# Reading nanobody substitutions against glutaredoxin

Target, glutaredoxin: METIDKIKQQIAENTILLYMKGSPKLPSCGFSSQASQALMACGEKFAYVDILQNPDIRAELPKYAQWPTFPQLWVEGELIGGCDIILEMFQKGELQPLIKEAAARNEGDAE

Starting nanobody: QVQLVQSGGGLVQAGGSLRLSCAASVRISSLKLMGWYRQAPGKQRELVADIIFGRYIFYADSGKGRFTISRDNAKNTVYLQMNRLKPEDTAVYYCHASRDSDDASEAWGQGTQVTVSS

Structure prediction before any mutation:
Amino acid sequence: METIDKIKQQIAENTILLYMKGSPKLPSCGFSSQASQALMACGEKFAYVDILQNPDIRAELPKYAQWPTFPQLWVEGELIGGCDIILEMFQKGELQPLIKEAAARNEGDAE
Amino acid sequence: QVQLVQSGGGLVQAGGSLRLSCAASVRISSLKLMGWYRQAPGKQRELVADIIFGRYIFYADSGKGRFTISRDNAKNTVYLQMNRLKPEDTAVYYCHASRDSDDASEAWGQGTQVTVSS
Repeated sequence: METIDKIKQQIAENTILLYMKGSPKLPSCGFSSQASQALMACGEKFAYVDILQNPDIRAELPKYAQWPTFPQLWVEGELIGGCDIILEMFQKGELQPLIKEAAARNEGDAE
Repeated sequence: QVQLVQSGGGLVQAGGSLRLSCAASVRISSLKLMGWYRQAPGKQRELVADIIFGRYIFYADSGKGRFTISRDNAKNTVYLQMNRLKPEDTAVYYCHASRDSDDASEAWGQGTQVTVSS
């Protein structure tokens, strides 16, 4: 499977997906750490990909997304943004509603 | 190239306090990430505290309520104030900084030993 196909599949199959350095339990940089903490505080399950363990994705995703940095938050197939956008939305109280509405739509679709 | 020079640290009895300092070779307002990590013998390096984008502060649970990160722009220095120290805080502490989220702008201090005796 080509890397671009893996990326498209991950984004399509995961309603809320965070590409990050490390994992939510063991983040490998401060940007990924704070972004994942904010996302966890929203209270919904999400998938993640550790790009340090997936160097093909680390190399290709910035080109596909036209977004050069990590972390990257993808919701319902759309790139929401990186660390600065995630934290700004969280501080403004905008992130949690976006996440909860996406999770609710996914549960409704599953019915 | 960003250089980070650490000072402070040393031996302290449990319950005591230490302040770690980290002087940067550039204006710290240009650093989107500044923070402190530590590594105890036989353990992975762990994040202790950081400041990102000049305003978002994080404290790991291990030091929350006891540790305070701060910065002095005039001195180009980031501090970690550690209060009510415990033997499990014994580790080498590393200052860390980055201009942005890419790996090429990352810098680490030389490390300073903190030893907390019972």

The site of interest on the target spans helix residues G30, F31, S33, Q34, Q37, R58, C83, D84, L87, F90 and Q91, along with loop residues K21, P27, S28, C29 and T69. Numbering runs sequentially along each chain, with no antibody scheme. All structures and outcomes here are computed, not measured.

Every substitution is in the nanobody, and each variant is built on and compared with the current lead. At first that is the starting design, which the prediction cannot place reliably on the target.

## 1. Positions 32, 55 and 103

Q: Are K to I at position 32, R to N at position 55 and D to W at position 103 together predicted to improve binding?

A: No, predicted binding worsens. The substitutions remove a charge from each of CDR1, CDR2 and CDR3. Neither design docks convincingly, so contacts cannot explain the loss, and the starting design remains the current lead.

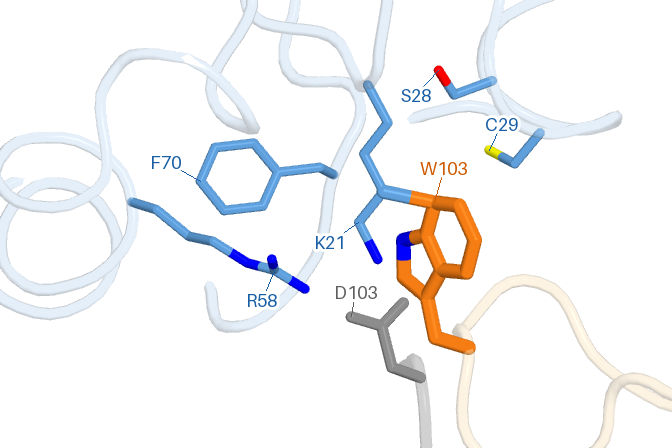
D to W at position 103, with the old side chain gray, the new one orange, and target residues including K21, S28 and R58 blue. Dashes in these pictures mark polar contacts in a single prediction; the text counts only contacts that most of the models share.

## 2. Position 56

Q: What is your verdict on Y to K at position 56: a help, a hindrance or neither for predicted binding?

A: A hindrance, as modelled. A flat aromatic ring in CDR2 gives way to a flexible, positively charged chain. Neither has dependable contacts, and Y56 stays.

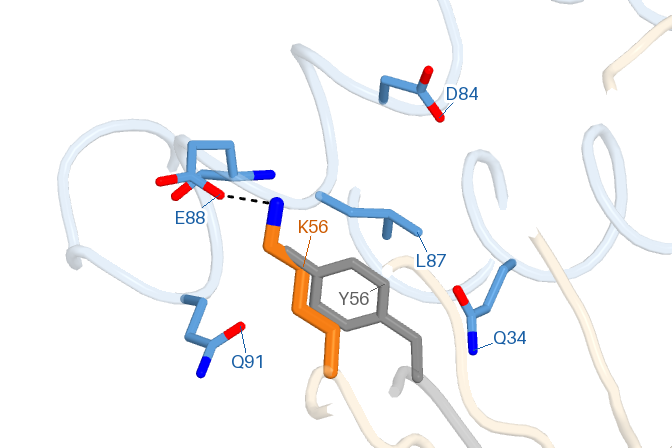
Y to K at position 56, shown with target Q34, D84, L87, E88 and Q91.

## 3. Positions 50 and 101

Q: True or false: D to H at position 50 with S to A at position 101 is expected to favor binding.

A: False; the pair is expected to disfavor it. CDR2 loses a negative charge and CDR3 a hydroxyl, while the docking stays uncertain. Both substitutions are dropped.

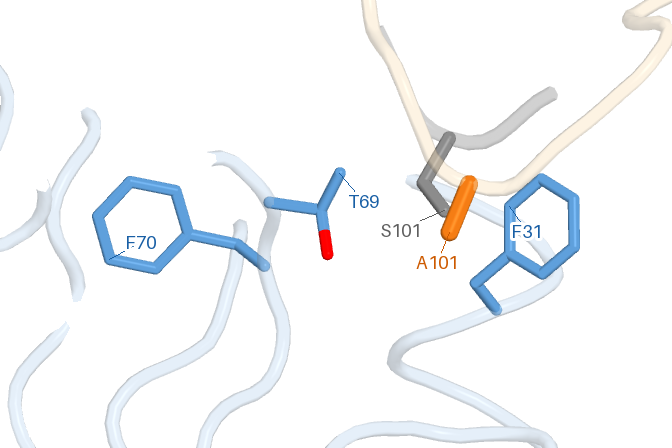
S to A at position 101, shown with target F31, T69 and F70.

## 4. Position 52

Q: Is the variant with I to S at position 52 a stronger or weaker predicted binder than the current lead?

A: Weaker, by prediction. Serine offers far less nonpolar surface than isoleucine, but no reliable placement shows whether this CDR2 surface meets the target. The current lead keeps I52.

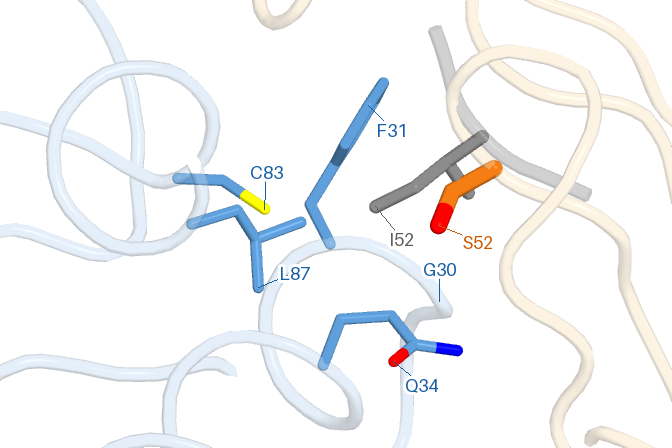
I to S at position 52, shown with target G30, F31, Q34, C83 and L87.

## 5. Positions 50, 53 and 56

Q: How would you describe the predicted impact of D to E at position 50, F to T at position 53 and Y to F at position 56?

A: Negative, most likely. Within CDR2, an acid lengthens, one ring disappears and another loses its hydroxyl. The contacts remain unresolved, and the set is discarded.

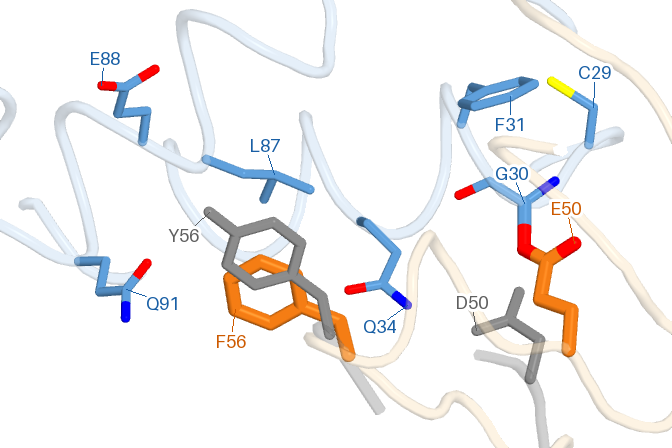
Y to F at position 56 and D to E at position 50, shown with target G30, F31, Q34 and L87.

## 6. Positions 33, 53 and 56

Q: Pick the word for predicted binding after L to I at position 33, F to M at position 53 and Y to E at position 56: stronger or weaker?

A: Weaker, as computed. CDR1 changes only in branching, while CDR2 trades two rings for flexible chains, one of them acidic. No trustworthy interface points to a cause, and none is kept.

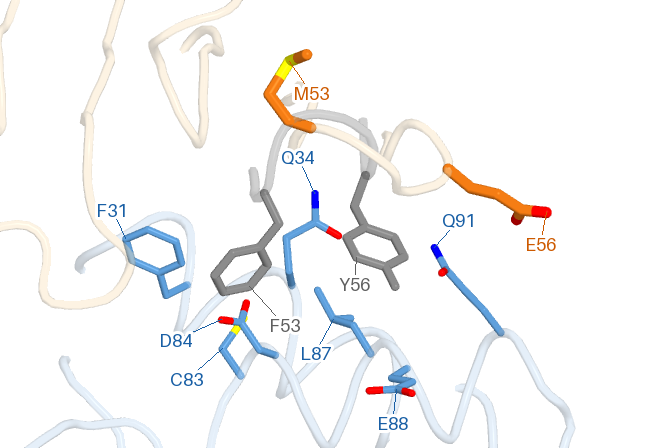
Y to E at position 56 and F to M at position 53, shown with target F31, Q34, D84 and L87.

## 7. Position 33

Q: Is L to Y at position 33 predicted to improve binding?

A: No, it is predicted to make binding worse. Tyrosine puts a bulkier, more rigid side chain in CDR1, though the uncertain docking cannot establish a clash. L33 stays.

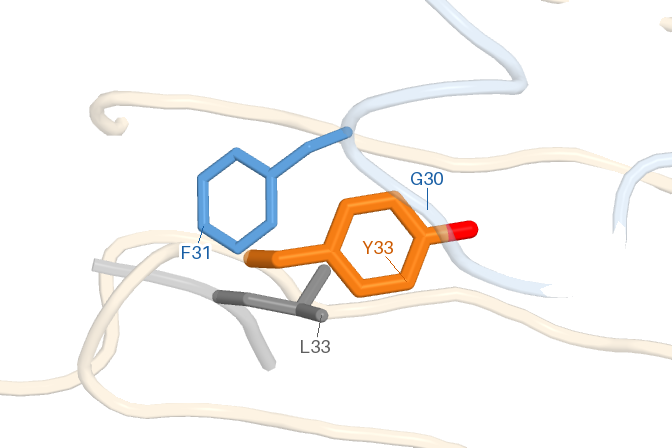
L to Y at position 33, shown with target G30 and F31.

## 8. Positions 53 and 101

Q: Would you call F to I at position 53 with S to L at position 101 a help, a hindrance or neither?

A: A hindrance to predicted binding. CDR2 and CDR3 each receive a branched hydrophobic side chain, yet the nanobody finds no definite seat on the target. The current lead is unchanged.

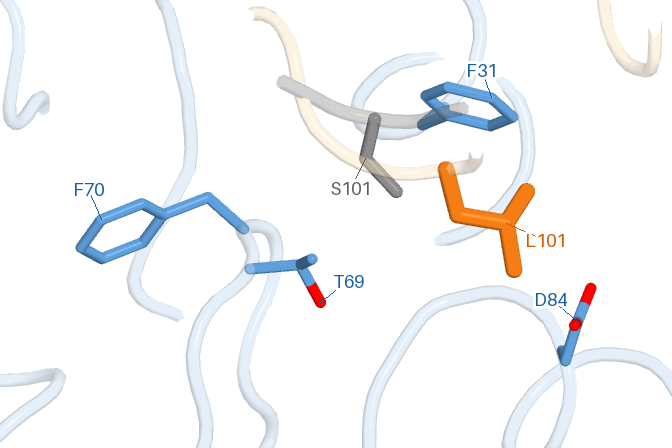
S to L at position 101, shown with target F31, T69, F70 and D84.

## 9. Positions 56, 100 and 101

Q: True or false: Y to L at position 56, D to G at position 100 and S to A at position 101 are together expected to favor binding.

A: False; expected binding falls. CDR2 loses a ring, and CDR3 sheds polar groups and probably gains flexibility. No firm contacts account for the result, and all three are dropped.

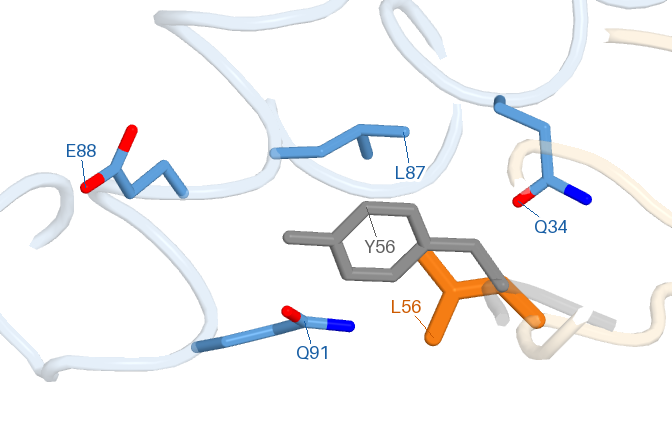
Y to L at position 56, shown with target Q34, L87, E88 and Q91.

## 10. Positions 58 and 103

Q: Does F to I at position 58 with D to Y at position 103 give a stronger or weaker predicted binder?

A: A weaker one, as modelled. CDR2 gives up a ring, while CDR3 gains one in place of a charge. With the complex still ill-defined, neither can be singled out, and neither is kept.

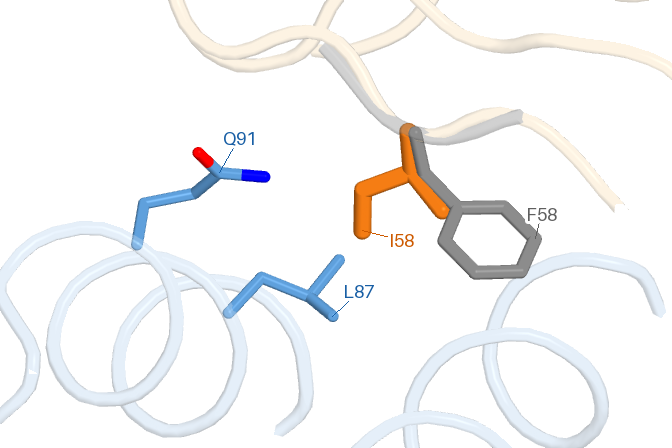
F to I at position 58, with the old binder laid onto the new pose and target L87 and Q91 shown.

## 11. Positions 58 and 101

Q: What impact on predicted binding would you expect from F to L at position 58 with S to F at position 101?

A: A negative one, most likely. In effect, a phenyl ring moves from CDR2 to CDR3. The docking is too uncertain to separate the two effects, and the pair is set aside.

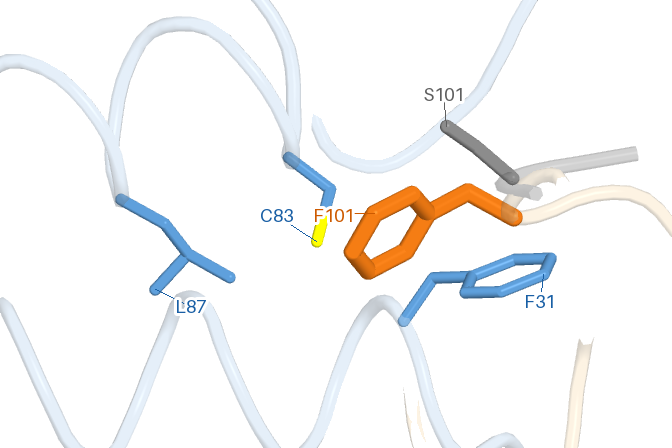
S to F at position 101, with the old binder laid onto the new pose and target F31, C83 and L87 shown.

## 12. Positions 32 and 56

Q: Choose the word for predicted binding after K to I at position 32 with Y to K at position 56: stronger or weaker?

A: Weaker, by prediction. Moving a lysine from CDR1 to CDR2 preserves net charge but yields no credible interface. Y to K also fares worse alone, so it may contribute here. Both are dropped.

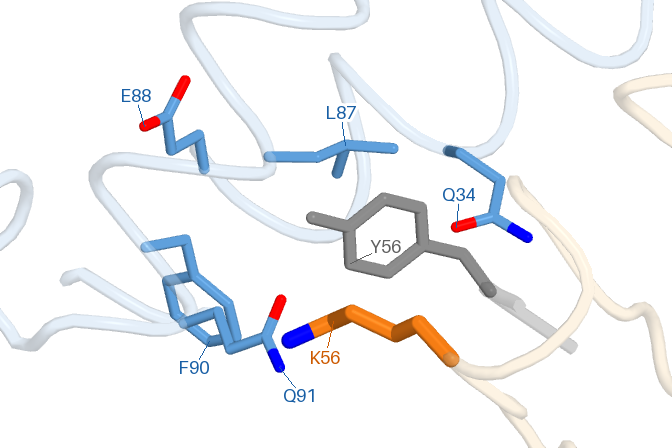
Y to K at position 56, shown with target Q34, L87, E88, F90 and Q91.

## 13. Position 33

Q: Does L to F at position 33 improve computed binding?

A: No, computed binding declines. Tyrosine does the same here, which suggests that a ring suits this CDR1 position poorly, although no dependable contacts confirm it. L33 stays.

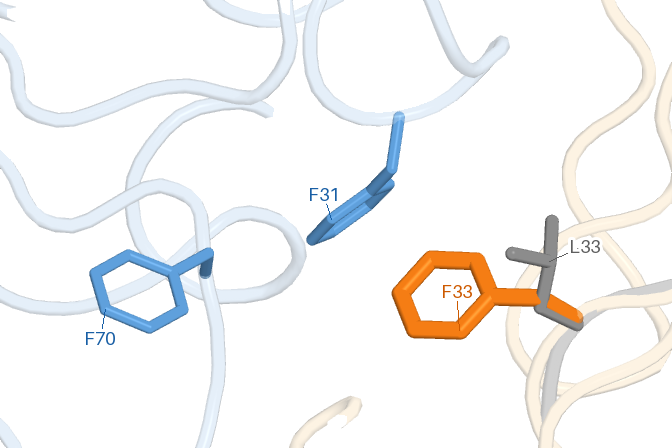
L to F at position 33, with the old binder laid onto the new pose and target F31 and F70 shown.

## 14. Position 32

Q: What is your verdict on K to Y at position 32: a help, a hindrance or neither?

A: A hindrance to predicted binding. CDR1 exchanges a flexible positive charge for a neutral ring, with no clear target partner for either. K32 is retained.

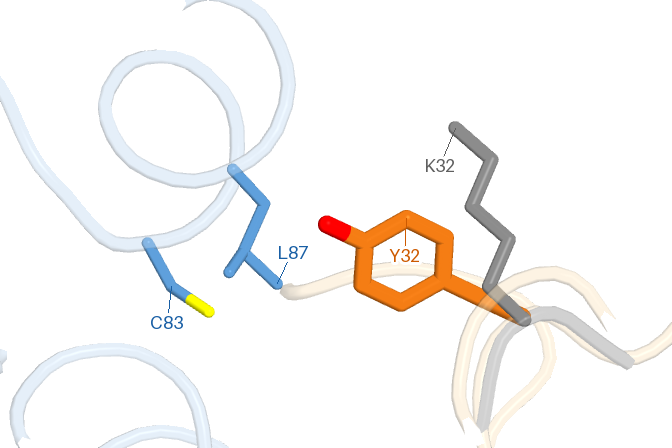
K to Y at position 32, with the old binder laid onto the new pose and target C83 and L87 shown.

## 15. Position 100

Q: True or false: D to S at position 100 is predicted to favor binding.

A: False; it is predicted to disfavor binding. Serine keeps this CDR3 position polar but removes its charge. The placement remains unsettled, leaving the loss unexplained, and the starting design is still the current lead.

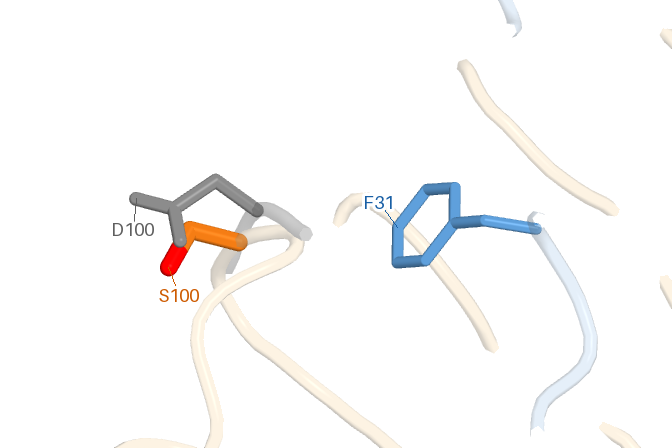
D to S at position 100, shown with target F31.

## 16. Position 101

Q: Is the variant with S to Y at position 101 a stronger or weaker predicted binder than the current lead?

A: Stronger, by prediction, and it becomes the current lead. Where S101 has no reliable contacts, Y101 in CDR3 rests against target F31 and T69, and its backbone hydrogen-bonds to target K21.

The broad ring plausibly anchors the loop against the aromatic F31, reaching surface that serine cannot. Alanine, leucine and phenylalanine appear here only in losing combinations, so they do not reveal whether the tyrosine hydroxyl matters.

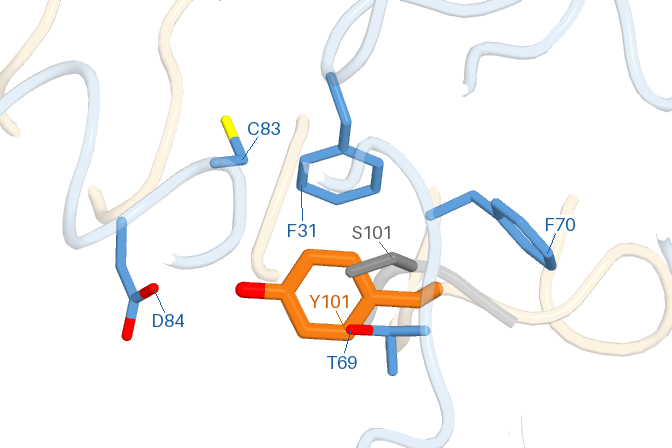
S to Y at position 101, shown with target F31, T69, F70, C83 and D84.

## 17. Positions 58 and 100

Q: How would you describe the predicted impact of F to W at position 58 with D to N at position 100?

A: Strongly positive, most likely, and both join Y101 in the current lead. In CDR2, F58 lies against target Q34 and Q37, whereas W58 covers P27, S33 and Q37. In CDR3, position 100 only grazes target F31, before and after.

Elsewhere, the nanobody's framework engages a target loop: Y37 hydrogen-bonds to the backbone of S28, and L47 meets P27 and C29. Binder Y56 leaves target L87, and Y101 loses its bond to K21.

Tryptophan's larger ring suits packing against proline and may bridge the target's loop and helix. That is a plausible explanation, but neither substitution is tested alone.

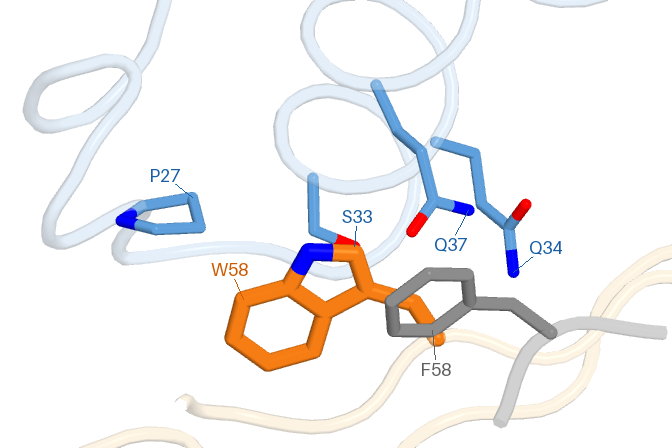
F to W at position 58, shown with target P27, S33, Q34 and Q37.

## 18. Positions 33, 52 and 54

Q: Pick the word for predicted binding after L to I at position 33, I to S at position 52 and G to Q at position 54: stronger or weaker?

A: Stronger, as computed, and all three enter the current lead. In CDR1, I33 keeps leucine's contacts with target G30 and F31 and adds Q34. In CDR2, I52 touches target F31, Q34 and L87, while S52 retains only Q34. G54 has no lasting partner, but Q54 reaches target L87 and Q91.

Binder Y56 also picks up target F90, and Y101 picks up C83. Binder Y37 loses its bond to S28, while D50 and F53 leave target G30 and D84, respectively.

The long glutamine may take over L87 as the smaller serine makes room, but no substitution can claim the gain alone. I to S loses by itself in the starting design, so its effect may depend on its neighbors.

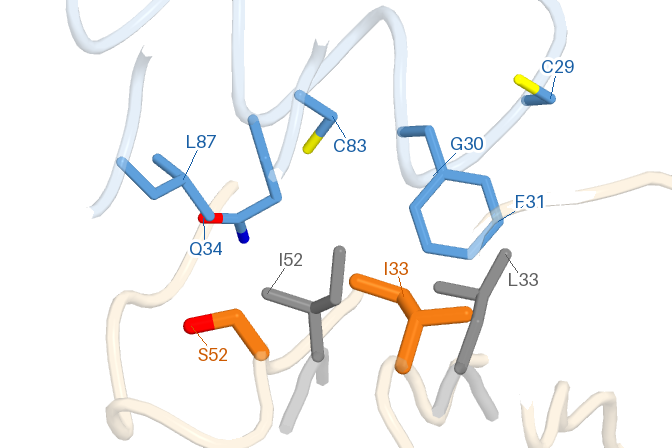
L to I at position 33 and I to S at position 52, shown with target G30, F31, Q34 and L87.

## 19. Position 33

Q: Is I to T at position 33 predicted to improve binding?

A: No, predicted binding is far worse, and I33 stays. Isoleucine contacts target G30, F31 and Q34, whereas threonine holds only F31. Binder D50 loses its hydrogen bond to target S33, L47 leaves P27, and Q54 leaves L87. New contacts from binder Y37 to the S28 backbone, D50 to G30 and F53 to F31 do not compensate.

Threonine branches like isoleucine but is shorter and more polar. It probably underfills this spot, letting the surrounding interface shift.

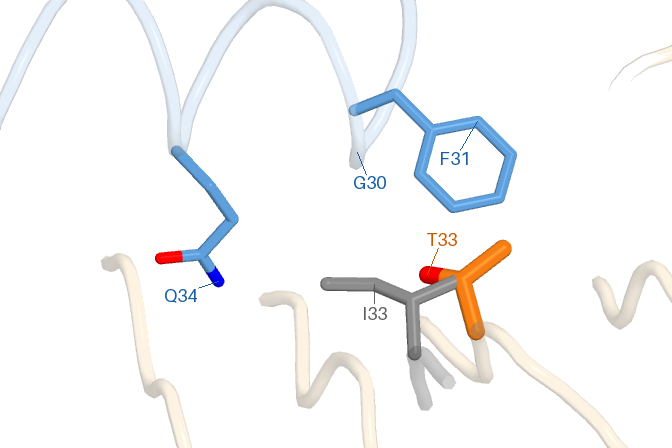
I to T at position 33, shown with target G30, F31 and Q34.

## What this target wants from a binder

The best design overall is variant 18, which carries I33, S52, Q54, W58, N100 and Y101. It has a confidently modelled interface and far better predicted binding than the starting design.

Final nanobody: QVQLVQSGGGLVQAGGSLRLSCAASVRISSLKIMGWYRQAPGKQRELVADISFQRYIWYADSGKGRFTISRDNAKNTVYLQMNRLKPEDTAVYYCHASRNYDDASEAWGQGTQVTVSS

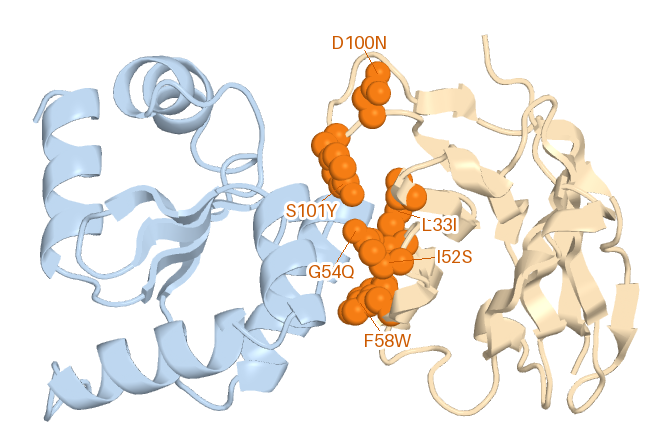
The whole final complex, with the target pale blue, the binder pale orange and side chains that differ from the start as orange spheres.

The predictions favor close packing around target F31, supplied by binder K32, I33, S98 and Y101. The best-supported choices are tyrosine at position 101, which also meets target C83 and D84, and a branched, nonpolar side chain at position 33.

They also favor designs with a broad ring at position 58, over target P27, S33 and Q37, with framework L47 against P27 and C29. Small S52 beside target Q34 and long Q54 against L87 and Q91 fit too, with Y56 meeting F90. The choices at positions 52, 54 and 58 win only in combinations.

Polar contacts complete the modelled interface. Binder D50 hydrogen-bonds to target S33 and Q34, the backbones of Y56 and I57 bond to Q34 and Q37 respectively, and D103 forms salt bridges with target K21 and R58. Keeping both aspartates looks prudent, although neither is changed alone.

Above all, the predictions disfavor threonine at position 33. Rings at position 33, tyrosine at position 32, lysine at position 56 and serine at position 100 also fare worse, but those are softer warnings because they come from designs with no reliable placement on the target.